# A nanobody against a bacterial EthD family reductase

The surface covered by this nanobody lay mostly on helices of its target, a bacterial EthD family reductase, and extended onto a neighbouring strand. It mixed nonpolar side chains with charges of both signs.

Target sequence: MATTVVLYDRPDDPEKFDEYYFRVHVPLAGRIPGLTRFVVSDGPVSTTGSTPYHLVAELAFDSAEAMRAGMSSPEGIAATEDVANFAQGVTILTFDERVIQRPTDQSRTE

Starting nanobody (VHH) sequence: QVQLAESGGGLVQAGGSLRLSCAASGRTDSIFYMGWFRQAPGKERDFVAGINVDDGSTYYADSVKGRFTITRDNYKNTLYLQMDSLKPEDTAVYYCKGGVEIGPLFAFIFVWGQGTLVTVSS

Modelled complex:
């Protein structure tokens, strides 16, 4: 499972950012083929670092290959291009996921 | 790391044709996408046509379908836009764009050419 995390810096006008992001950008990004999860931070983002973040998005795919196919599609190109229309700074993190089984999970009885 | 250079713009009468070229140089093996965009005076930059380098799939804006043809010479790393049946509303600066893979897990950036002016007179 592969995941993209997008960290948006605090913009000069947060209300304008939110209006555009949810009205225009979210529908564009939601069209990316192969998305299995699309999650956006709800309300303020807290950080202990020096960079204030305004909004965090998570986009998941079944594999690195699915992520490449989705992000290189016309829909993926359009969504990535649209970031310049509303964001003043962005950091993108991509990684493979490792699922950590919790100690209380009953699947351990086997 | 990747540079793009457009050519082939000019003045043409309505109904005429032009062919635009975009030569890619540098680390061209990292290019996964190429496309054409245009910007008319006082307007935002609009998508015209694109090609996925991996599988050769092509995509067109509705306003140019059937009139414009995008092709790529993989050997020369050159993107072409054949523009037929040109209209005054096609007047714009045309930009070449490349999607360039820069790291593992499909980290990429976009790069742009400098643009070439196309003027279509009525």
């Amino acid at each position: 499972m592969a995941t993209t995390v997008v960290l948006y810096d605090r913009p000069d006008d947060p209300e304008k950012f939110d209006e555009y992001y949810f009205r225009v950008h979210v529908p564009l990004a939601g069209r990316i083929p192969g998305l299995t999860r699309f999650v956006v931070s709800d309300g303020p983002v807290s950080t202990t670092g020096s960079t204030p973040y305004h909004l965090v998005a998570e986009l998941a795919f079944d594999s690195a290959e699915a992520m490449r196919a989705g992000m290189s599609s016309p829909e993926g190109i359009a969504a990535t291009e649209d970031v310049a229309n509303f964001a003043q700074g962005v950091t993108i993190l991509t990684f493979d996921e490792r699922v950590i089984q919790r100690p209380t999970d009953q699947s351990r009885t086997e | 790391q990747v540079q793009l250079a457009e050519s082939g713009g000019g003045l043409v009468q309505a109904g005429g044709s032009l062919r635009l070229s975009c030569a890619a140089s540098g680390r061209t093996d990292s290019i996964f996408y190429m496309g054409w965009f245009r910007q008319a005076p006082g307007k935002e930059r609009d998508f015209v046509a694109g090609i996925n380098v991996d599988d050769g799939s092509t995509y067109y804006a509705d306003s140019v379908k059937g009139r414009f043809t995008i092709t790529r010479d993989n050997y020369k790393n050159t993107l072409y836009l054949q523009m037929d049946s040109l209209k005054p509303e096609d007047t714009a600066v045309y930009y070449c764009k490349g999607g360039v893979e820069i790291g593992p897990l499909f980290a990429f950036i976009f790069v742009w050419g400098q643009g070439t002016l196309v003027t279509v007179s009525s």

Residues are numbered sequentially along each chain, not by an antibody scheme. All structures and outcomes here were computed, not measured, and changes in binding reflect how a model judged each variant's predicted interface.

On the helical part of the target, R68 formed salt bridges with the nanobody's D54 and E101, while E81 paired with the nanobody's K97. Between these charges, the target's M71, S72, P74, I77 and T80 were covered by aromatic residues from the three CDR loops. The nanobody's L105, in CDR3, reached the target's strand at T94 and F95, and its framework residues F37 and W112 lay against the target's E81.

Each trial made swaps in the baseline, the best design up to that point, and was compared with it.

## Trial 1: P104->V, L105->T, F106->I

Together, P104->V, L105->T and F106->I in CDR3 were predicted to be very harmful. In the starting design, P104 grazed the target's T94, L105 lay on T94 and F95, and F106 rested against R68, M71 and S72. The variant could not be placed reliably on the target, so its contacts are unknown. Three consecutive beta-branched residues may have reshaped the loop, and losing the F106 ring may have uncovered the helix. The starting design remained the baseline.

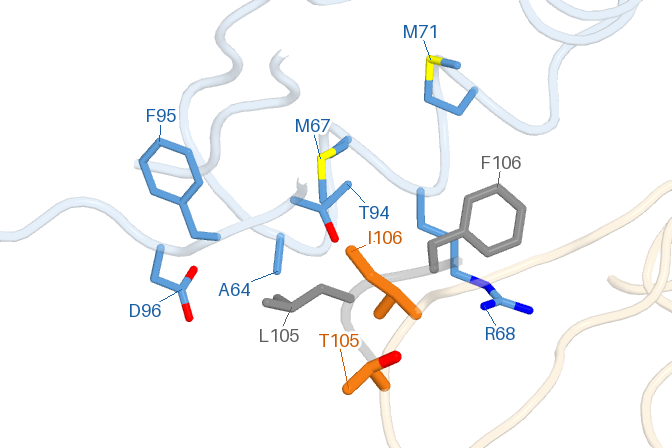
F106->I and L105->T, laid onto the earlier design's pose near the target's R68, M71, T94 and F95, with old side chains gray, new ones orange and target residues blue. Each close-up shows one of several predicted models, with close polar atoms joined by dashes; only those that persist from model to model count as bonds in the text.

## Trial 2: K97->R, L105->N, F110->L

With K97->R, L105->N and F110->L, all in CDR3, the modelled interface improved. R97 kept the salt bridge to the target's E81, though not the lysine's packing against it. N105 covered the target's T94 and F95 as leucine had, and added a backbone hydrogen bond to T94. L110 stayed on the target's T80 and E81 but no longer reached I77, while the nanobody's F108 gained the target's M71.

A smaller residue at 110 may have let the loop settle differently, but no swap could be credited individually. All three entered the baseline.

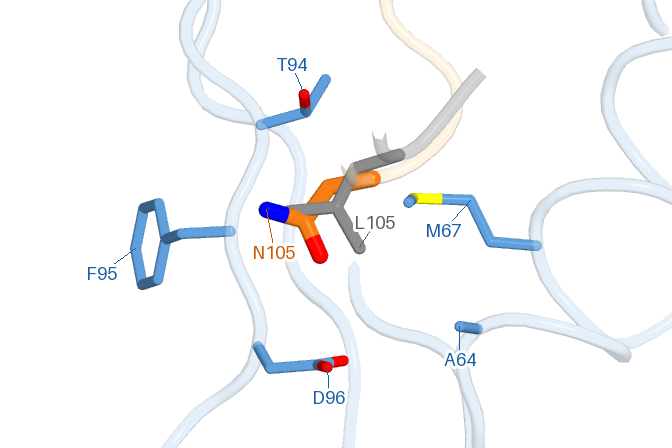
L105->N beside the target's M67, T94, F95 and D96.

## Trial 3: R97->I, N105->H

The CDR3 pair R97->I and N105->H was predicted to be beneficial. Isoleucine gave up the salt bridge to the target's E81 and only brushed I77, while the framework's W112 packed against E81, as it had at the start. H105 retained the backbone hydrogen bond to the target's T94 and extended the packing from T94 and F95 to D96. The charge pair at 97 therefore seemed dispensable in this setting. Both swaps were carried forward.

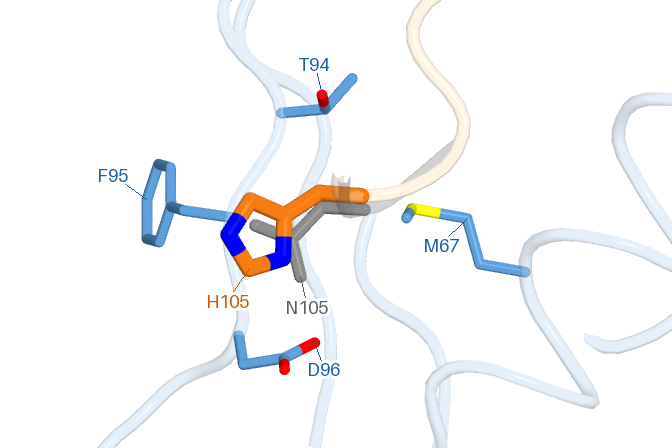
N105->H with the target's M67, T94, F95 and D96.

## Trial 4: V100->L, P104->R, H105->L

The modelled interface deteriorated sharply with V100->L, P104->R and H105->L in CDR3. Neither residue at 100 made a lasting contact, and R104 merely skimmed the target's T94, as proline had. L105 still covered the target's T94, F95 and D96, but the backbone hydrogen bond to T94 disappeared. That loss may have mattered, as may the extra flexibility of a loop without its proline. The baseline was unchanged.

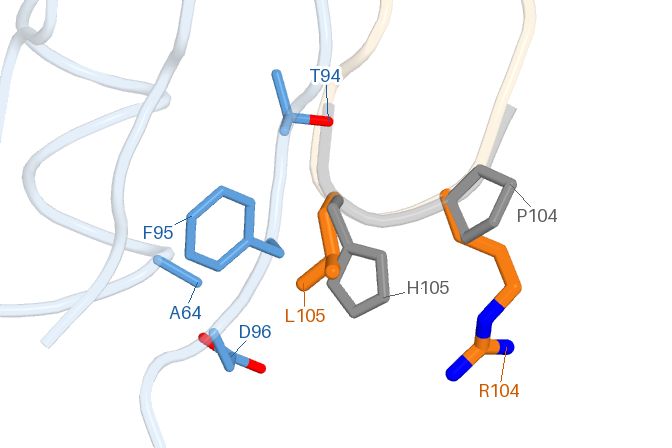
H105->L and P104->R near the target's T94, F95 and D96.

## Trial 5: D54->N, Y59->L

D54->N and Y59->L, both in CDR2, were expected to hurt considerably. D54 had formed a salt bridge with the target's R68, whereas the similarly shaped but uncharged asparagine held no stable contact. L59 sat on the target's P74, as tyrosine had. The missing charge pair was a plausible cause, although leucine also offers a proline less flat surface than an aromatic ring does. Neither swap was kept.

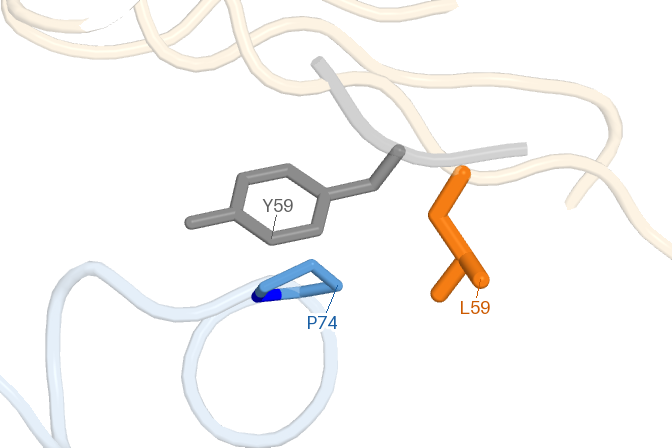
Y59->L beside the target's P74.

## Trial 6: H105->L, L110->F

Returning two CDR3 positions to their starting residues, H105->L and L110->F, was predicted to be strongly deleterious. F110 regained the target's I77 in addition to T80 and E81. L105 kept the packing on the target's T94, F95 and D96 but again lacked the backbone hydrogen bond to T94. The recurrence suggested that leucine at 105 held the loop less well against the strand, though the bulkier residue at 110 could also have contributed. The baseline kept H105 and L110.

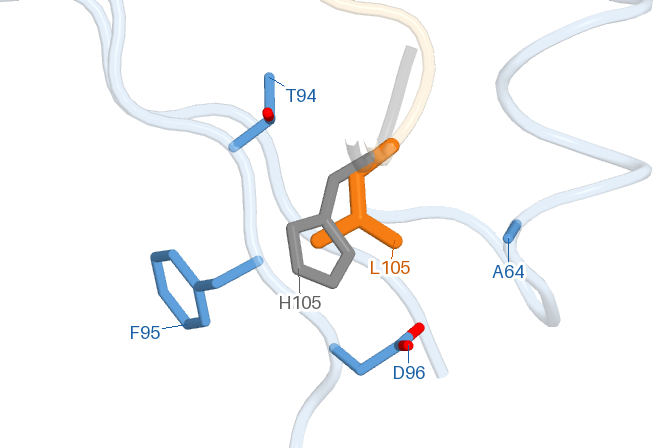
H105->L against the target's T94, F95 and D96.

## Trial 7: F32->Y

The single CDR1 swap F32->Y was predicted to be very harmful. Phenylalanine had packed against the target's S72 and I77, but tyrosine kept only S72. Elsewhere, the nanobody's F106 left the target's S72 and picked up M67, and its F47 met the target's P74. Since the only addition was a hydroxyl, the site probably had little room for a longer, more polar ring, forcing the neighbours to shift. F32 stayed.

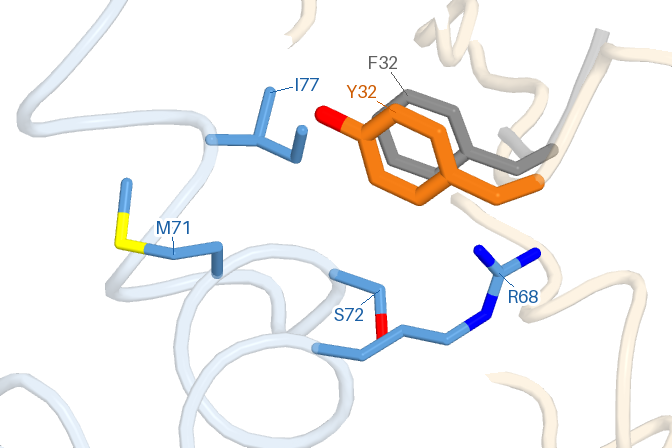
F32->Y among the target's R68, M71, S72 and I77.

## Trial 8: H105->N

On its own, H105->N in CDR3 was predicted to be neutral. Asparagine preserved the backbone hydrogen bond to the target's T94 and the packing on T94 and F95, losing only D96. Reaching D96 thus appeared to add little, which hinted that the gain in trial 3 owed more to R97->I than to histidine. With no advantage in changing, the baseline retained H105.

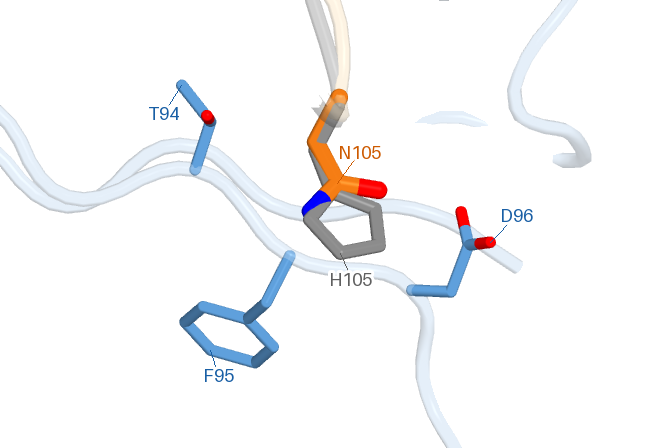
H105->N next to the target's T94, F95 and D96.

## Trial 9: F32->S

F32->S in CDR1 made the modelled interface deteriorate severely. The ring that had lain on the target's S72 and I77 was gone, and the model found no dependable arrangement for the complex. Serine was presumably too small and polar to fill that space. Together with the tyrosine result, this pointed to a site that needed a closely fitting nonpolar side chain. The swap was dropped.

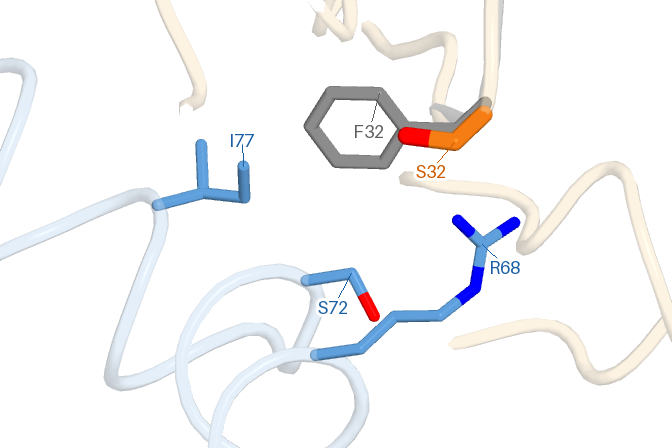
F32->S near the target's R68, S72 and I77.

## Trial 10: Y33->W, I97->R

Combining Y33->W in CDR1 with I97->R in CDR3 was expected to help. W33 packed on the target's I77, as tyrosine had, but with a broader ring system. R97 exchanged isoleucine's glancing touch on I77 for the salt bridge to the target's E81, and the nanobody's W112 lost its packing on E81.

Arginine had been removed in one favorable trial and restored in another, so the salt bridge could not simply take the credit. Tryptophan may have covered I77 better, or the two residues may have suited each other. Both joined the baseline.

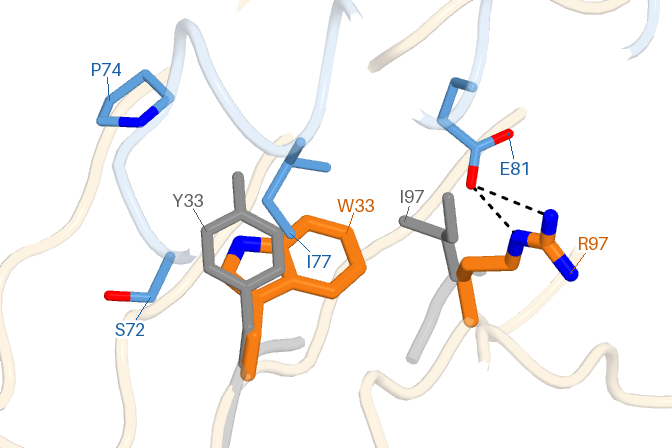
Y33->W and I97->R with the target's S72, P74, I77 and E81.

## Trial 11: P104->F, F108->I, L110->R

The CDR3 swaps P104->F, F108->I and L110->R were predicted to be highly deleterious. Beforehand, P104 had lightly touched the target's T94, F108 had covered M71 and T80, and L110 had covered T80 and E81. No trustworthy pose emerged afterwards. An arginine near the target's E81 might look attractive, but R97 already paired with that charge, and this combination sacrificed a proline, a ring and a nonpolar contact at once. None of it was kept.

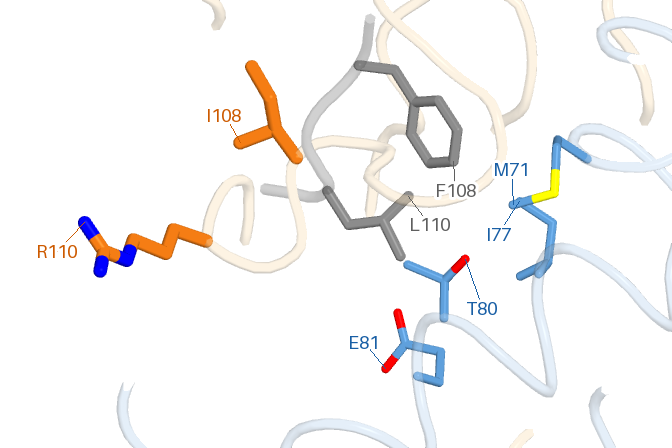
L110->R and F108->I, laid onto the earlier design's pose beside the target's M71, I77, T80 and E81.

## Trial 12: A107->L

A107->L in CDR3 was predicted to be helpful. Alanine had scarcely reached the target's T94, whereas leucine packed against I92 on the strand. The nanobody's P104 also gained a backbone hydrogen bond to the target's T94. As the only swap, leucine accounted for the improvement, probably by supplying a nonpolar partner for the isoleucine and seating the loop more closely on the strand. It became part of the baseline.

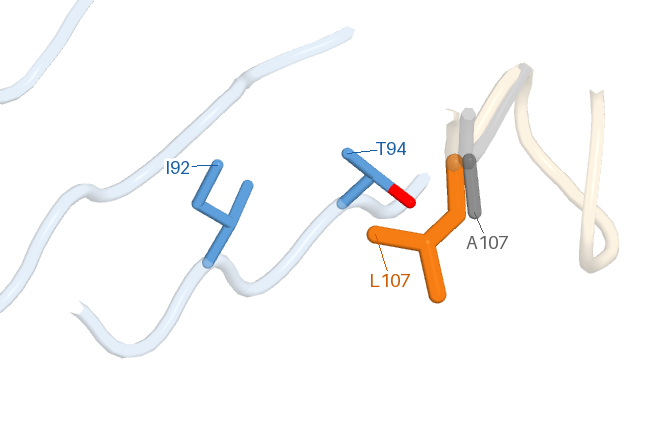
A107->L beside the target's I92 and T94.

## Trial 13: H105->S, L107->Y

With H105->S and L107->Y in CDR3, the modelled interface deteriorated greatly. H105 had hydrogen-bonded to the target's T94 and covered T94 through D96, while L107 had rested on I92. The variant's placement was too uncertain to read contacts from. Serine may have been too short to cover the strand, or tyrosine too large beside I92. The baseline stood.

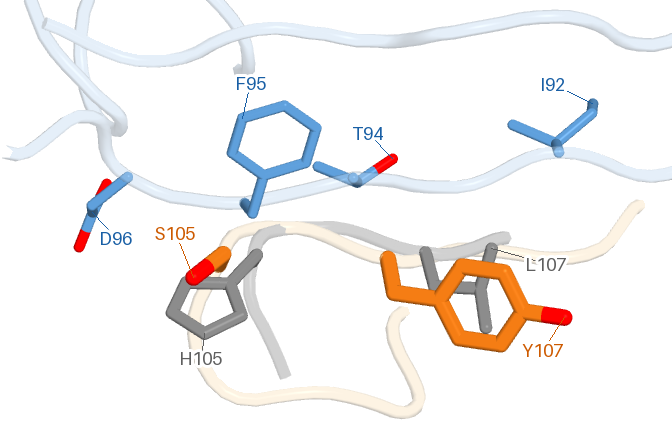
H105->S and L107->Y near the target's I92, T94, F95 and D96.

## Trial 14: L110->P

L110->P, near the end of CDR3, was expected to hurt badly. Leucine had packed on the target's T80 and E81, and with proline the model settled on no clear binding position. Proline restricts the backbone and lacks an amide hydrogen, so it may have distorted the base of the loop as well as shortening the side chain. L110 was retained.

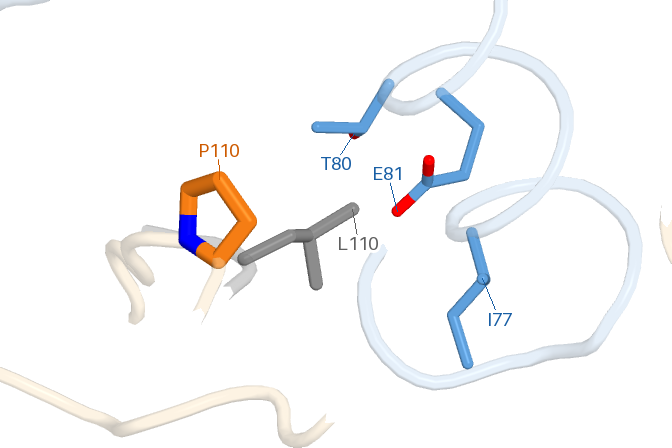
L110->P near the target's I77, T80 and E81.

## Trial 15: N52->W

The CDR2 swap N52->W was predicted to be harmful. Asparagine had hydrogen-bonded to the target's S72. Tryptophan bonded to the backbone of S72 and added packing on S73 and P74, but the nanobody's F32 lost the target's I77 and its D54 lost the salt bridge to R68. The bulky ring seemed to win local contacts by displacing more useful ones. N52 stayed in the baseline.

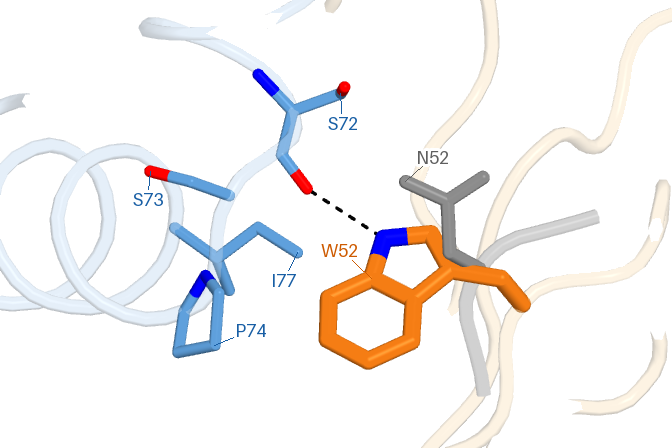
N52->W with the target's S72, S73, P74 and I77.

## Trial 16: D54->W, Y59->L

When D54->W and Y59->L were made in CDR2, the modelled interface deteriorated. W54 packed against the target's R68 and S72 in place of the salt bridge, and L59 stayed on the target's P74. Tryptophan can stack well against arginine, but the new packing apparently did not offset the lost charge, the lost ring at 59, or both. The pair was not carried forward.

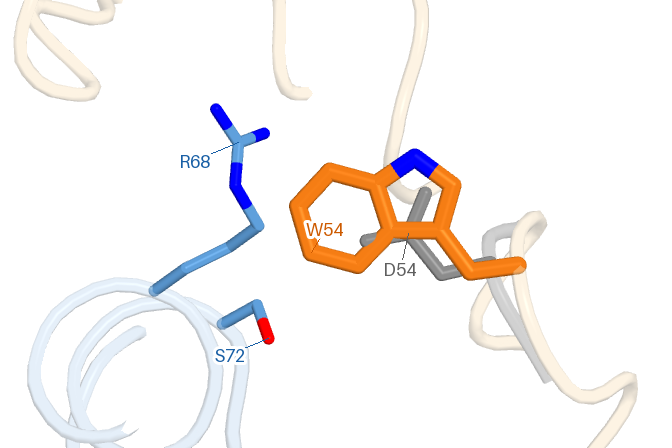
D54->W beside the target's R68 and S72.

## Trial 17: D54->L, Y59->F

D54->L with Y59->F, again in CDR2, was predicted to be deleterious. Leucine made only marginal contact with the target's R68, while F59 kept an aromatic ring on the target's P74. Every variant lacking D54 had fared worse than its baseline, even this one with a conservative swap at 59. That supported a role for the salt bridge, though position 54 was never changed alone. The baseline did not change.

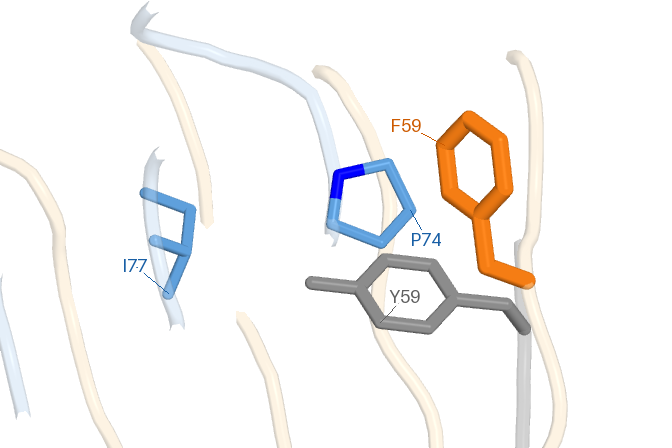
Y59->F next to the target's P74 and I77.

## Trial 18: Y59->M, F108->K

Y59->M in CDR2 and F108->K in CDR3 were together expected to hurt a great deal. Y59 had lain on the target's P74 and F108 on M71 and T80, and without these rings the complex had no reliable predicted geometry. Lysine would bring a charge to a largely nonpolar spot not far from the target's R68. That was a plausible cause, but it could not be separated from the methionine. Both swaps were discarded.

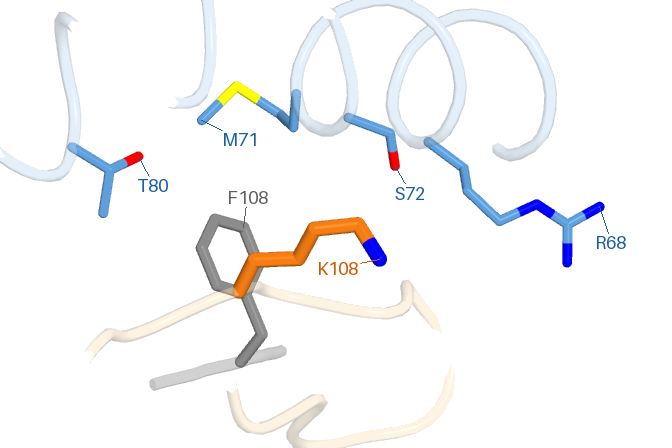
F108->K among the target's R68, M71, S72 and T80.

## Trial 19: F32->L, Y59->F

F32->L in CDR1 and Y59->F in CDR2 were predicted to be severely harmful. F32 had covered the target's S72 and I77, and Y59 its P74, but the variant could not be positioned with any certainty. F59 had still packed on P74 in trial 17, making leucine at 32 the likelier cause. If so, that site needed the flat shape of phenylalanine as well as its nonpolar character. The baseline was kept.

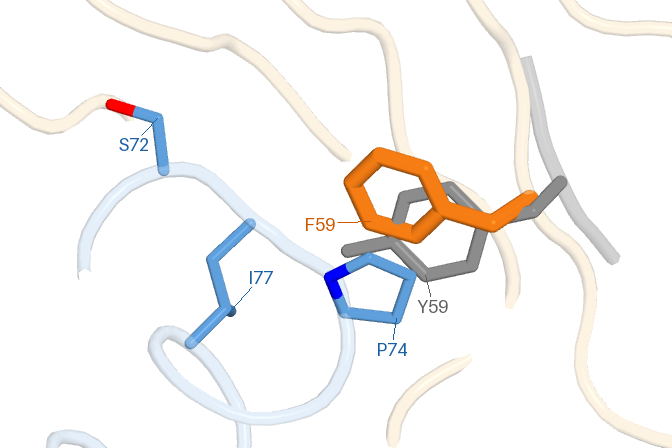
Y59->F near the target's S72, P74 and I77.

## The final design

The best design overall came from trial 12. It differed from the start by Y33->W, K97->R, L105->H, A107->L and F110->L, and its modelled interface was much improved and confidently predicted.

Final nanobody sequence: QVQLAESGGGLVQAGGSLRLSCAASGRTDSIFWMGWFRQAPGKERDFVAGINVDDGSTYYADSVKGRFTITRDNYKNTLYLQMDSLKPEDTAVYYCRGGVEIGPHFLFILVWGQGTLVTVSS

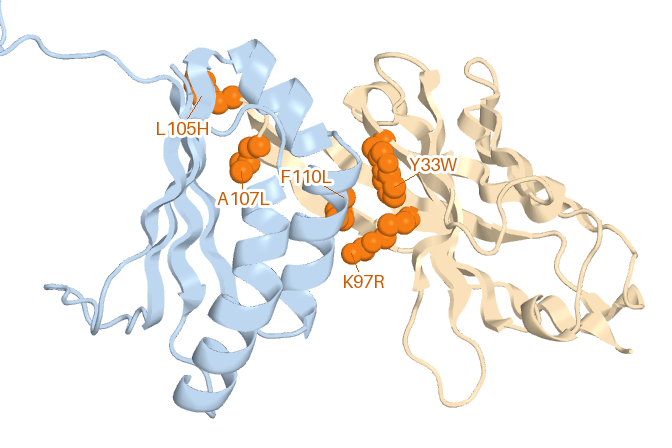
The whole final complex, with the target pale blue, the nanobody pale orange and side chains that differ from the start as orange spheres.

## What this target wants from a binder

On the target's helices, the predictions favored aromatic cover. The clearest case was the binder's F32 on S72 and I77, where every replacement tried did much worse. The binder's F106 and F108 covered the region around the target's M71, W33 covered I77 and Y59 covered P74, although these were only varied alongside other swaps. Leucine at binder position 110 fitted against the target's T80 and E81.

On the strand, the predictions favored leucine at binder position 107 against the target's I92, and histidine or asparagine at 105. Both of the latter supported a backbone hydrogen bond to the target's T94, which the binder's P104 also reached in the final design.

Among polar contacts, the favored designs kept the binder's D54 and E101 opposite the target's R68, and a compact N52 bonded to the target's S72. The binder's R97 paired with the target's E81 in the final design, but isoleucine also served there in another setting.

The predictions argued against changing the ring at binder position 32, adding bulk at 52 or placing proline at 110. Less directly, they disfavored removing the acid at 54, the proline at 104 or the rings at 106 and 108, and returning to leucine at 105.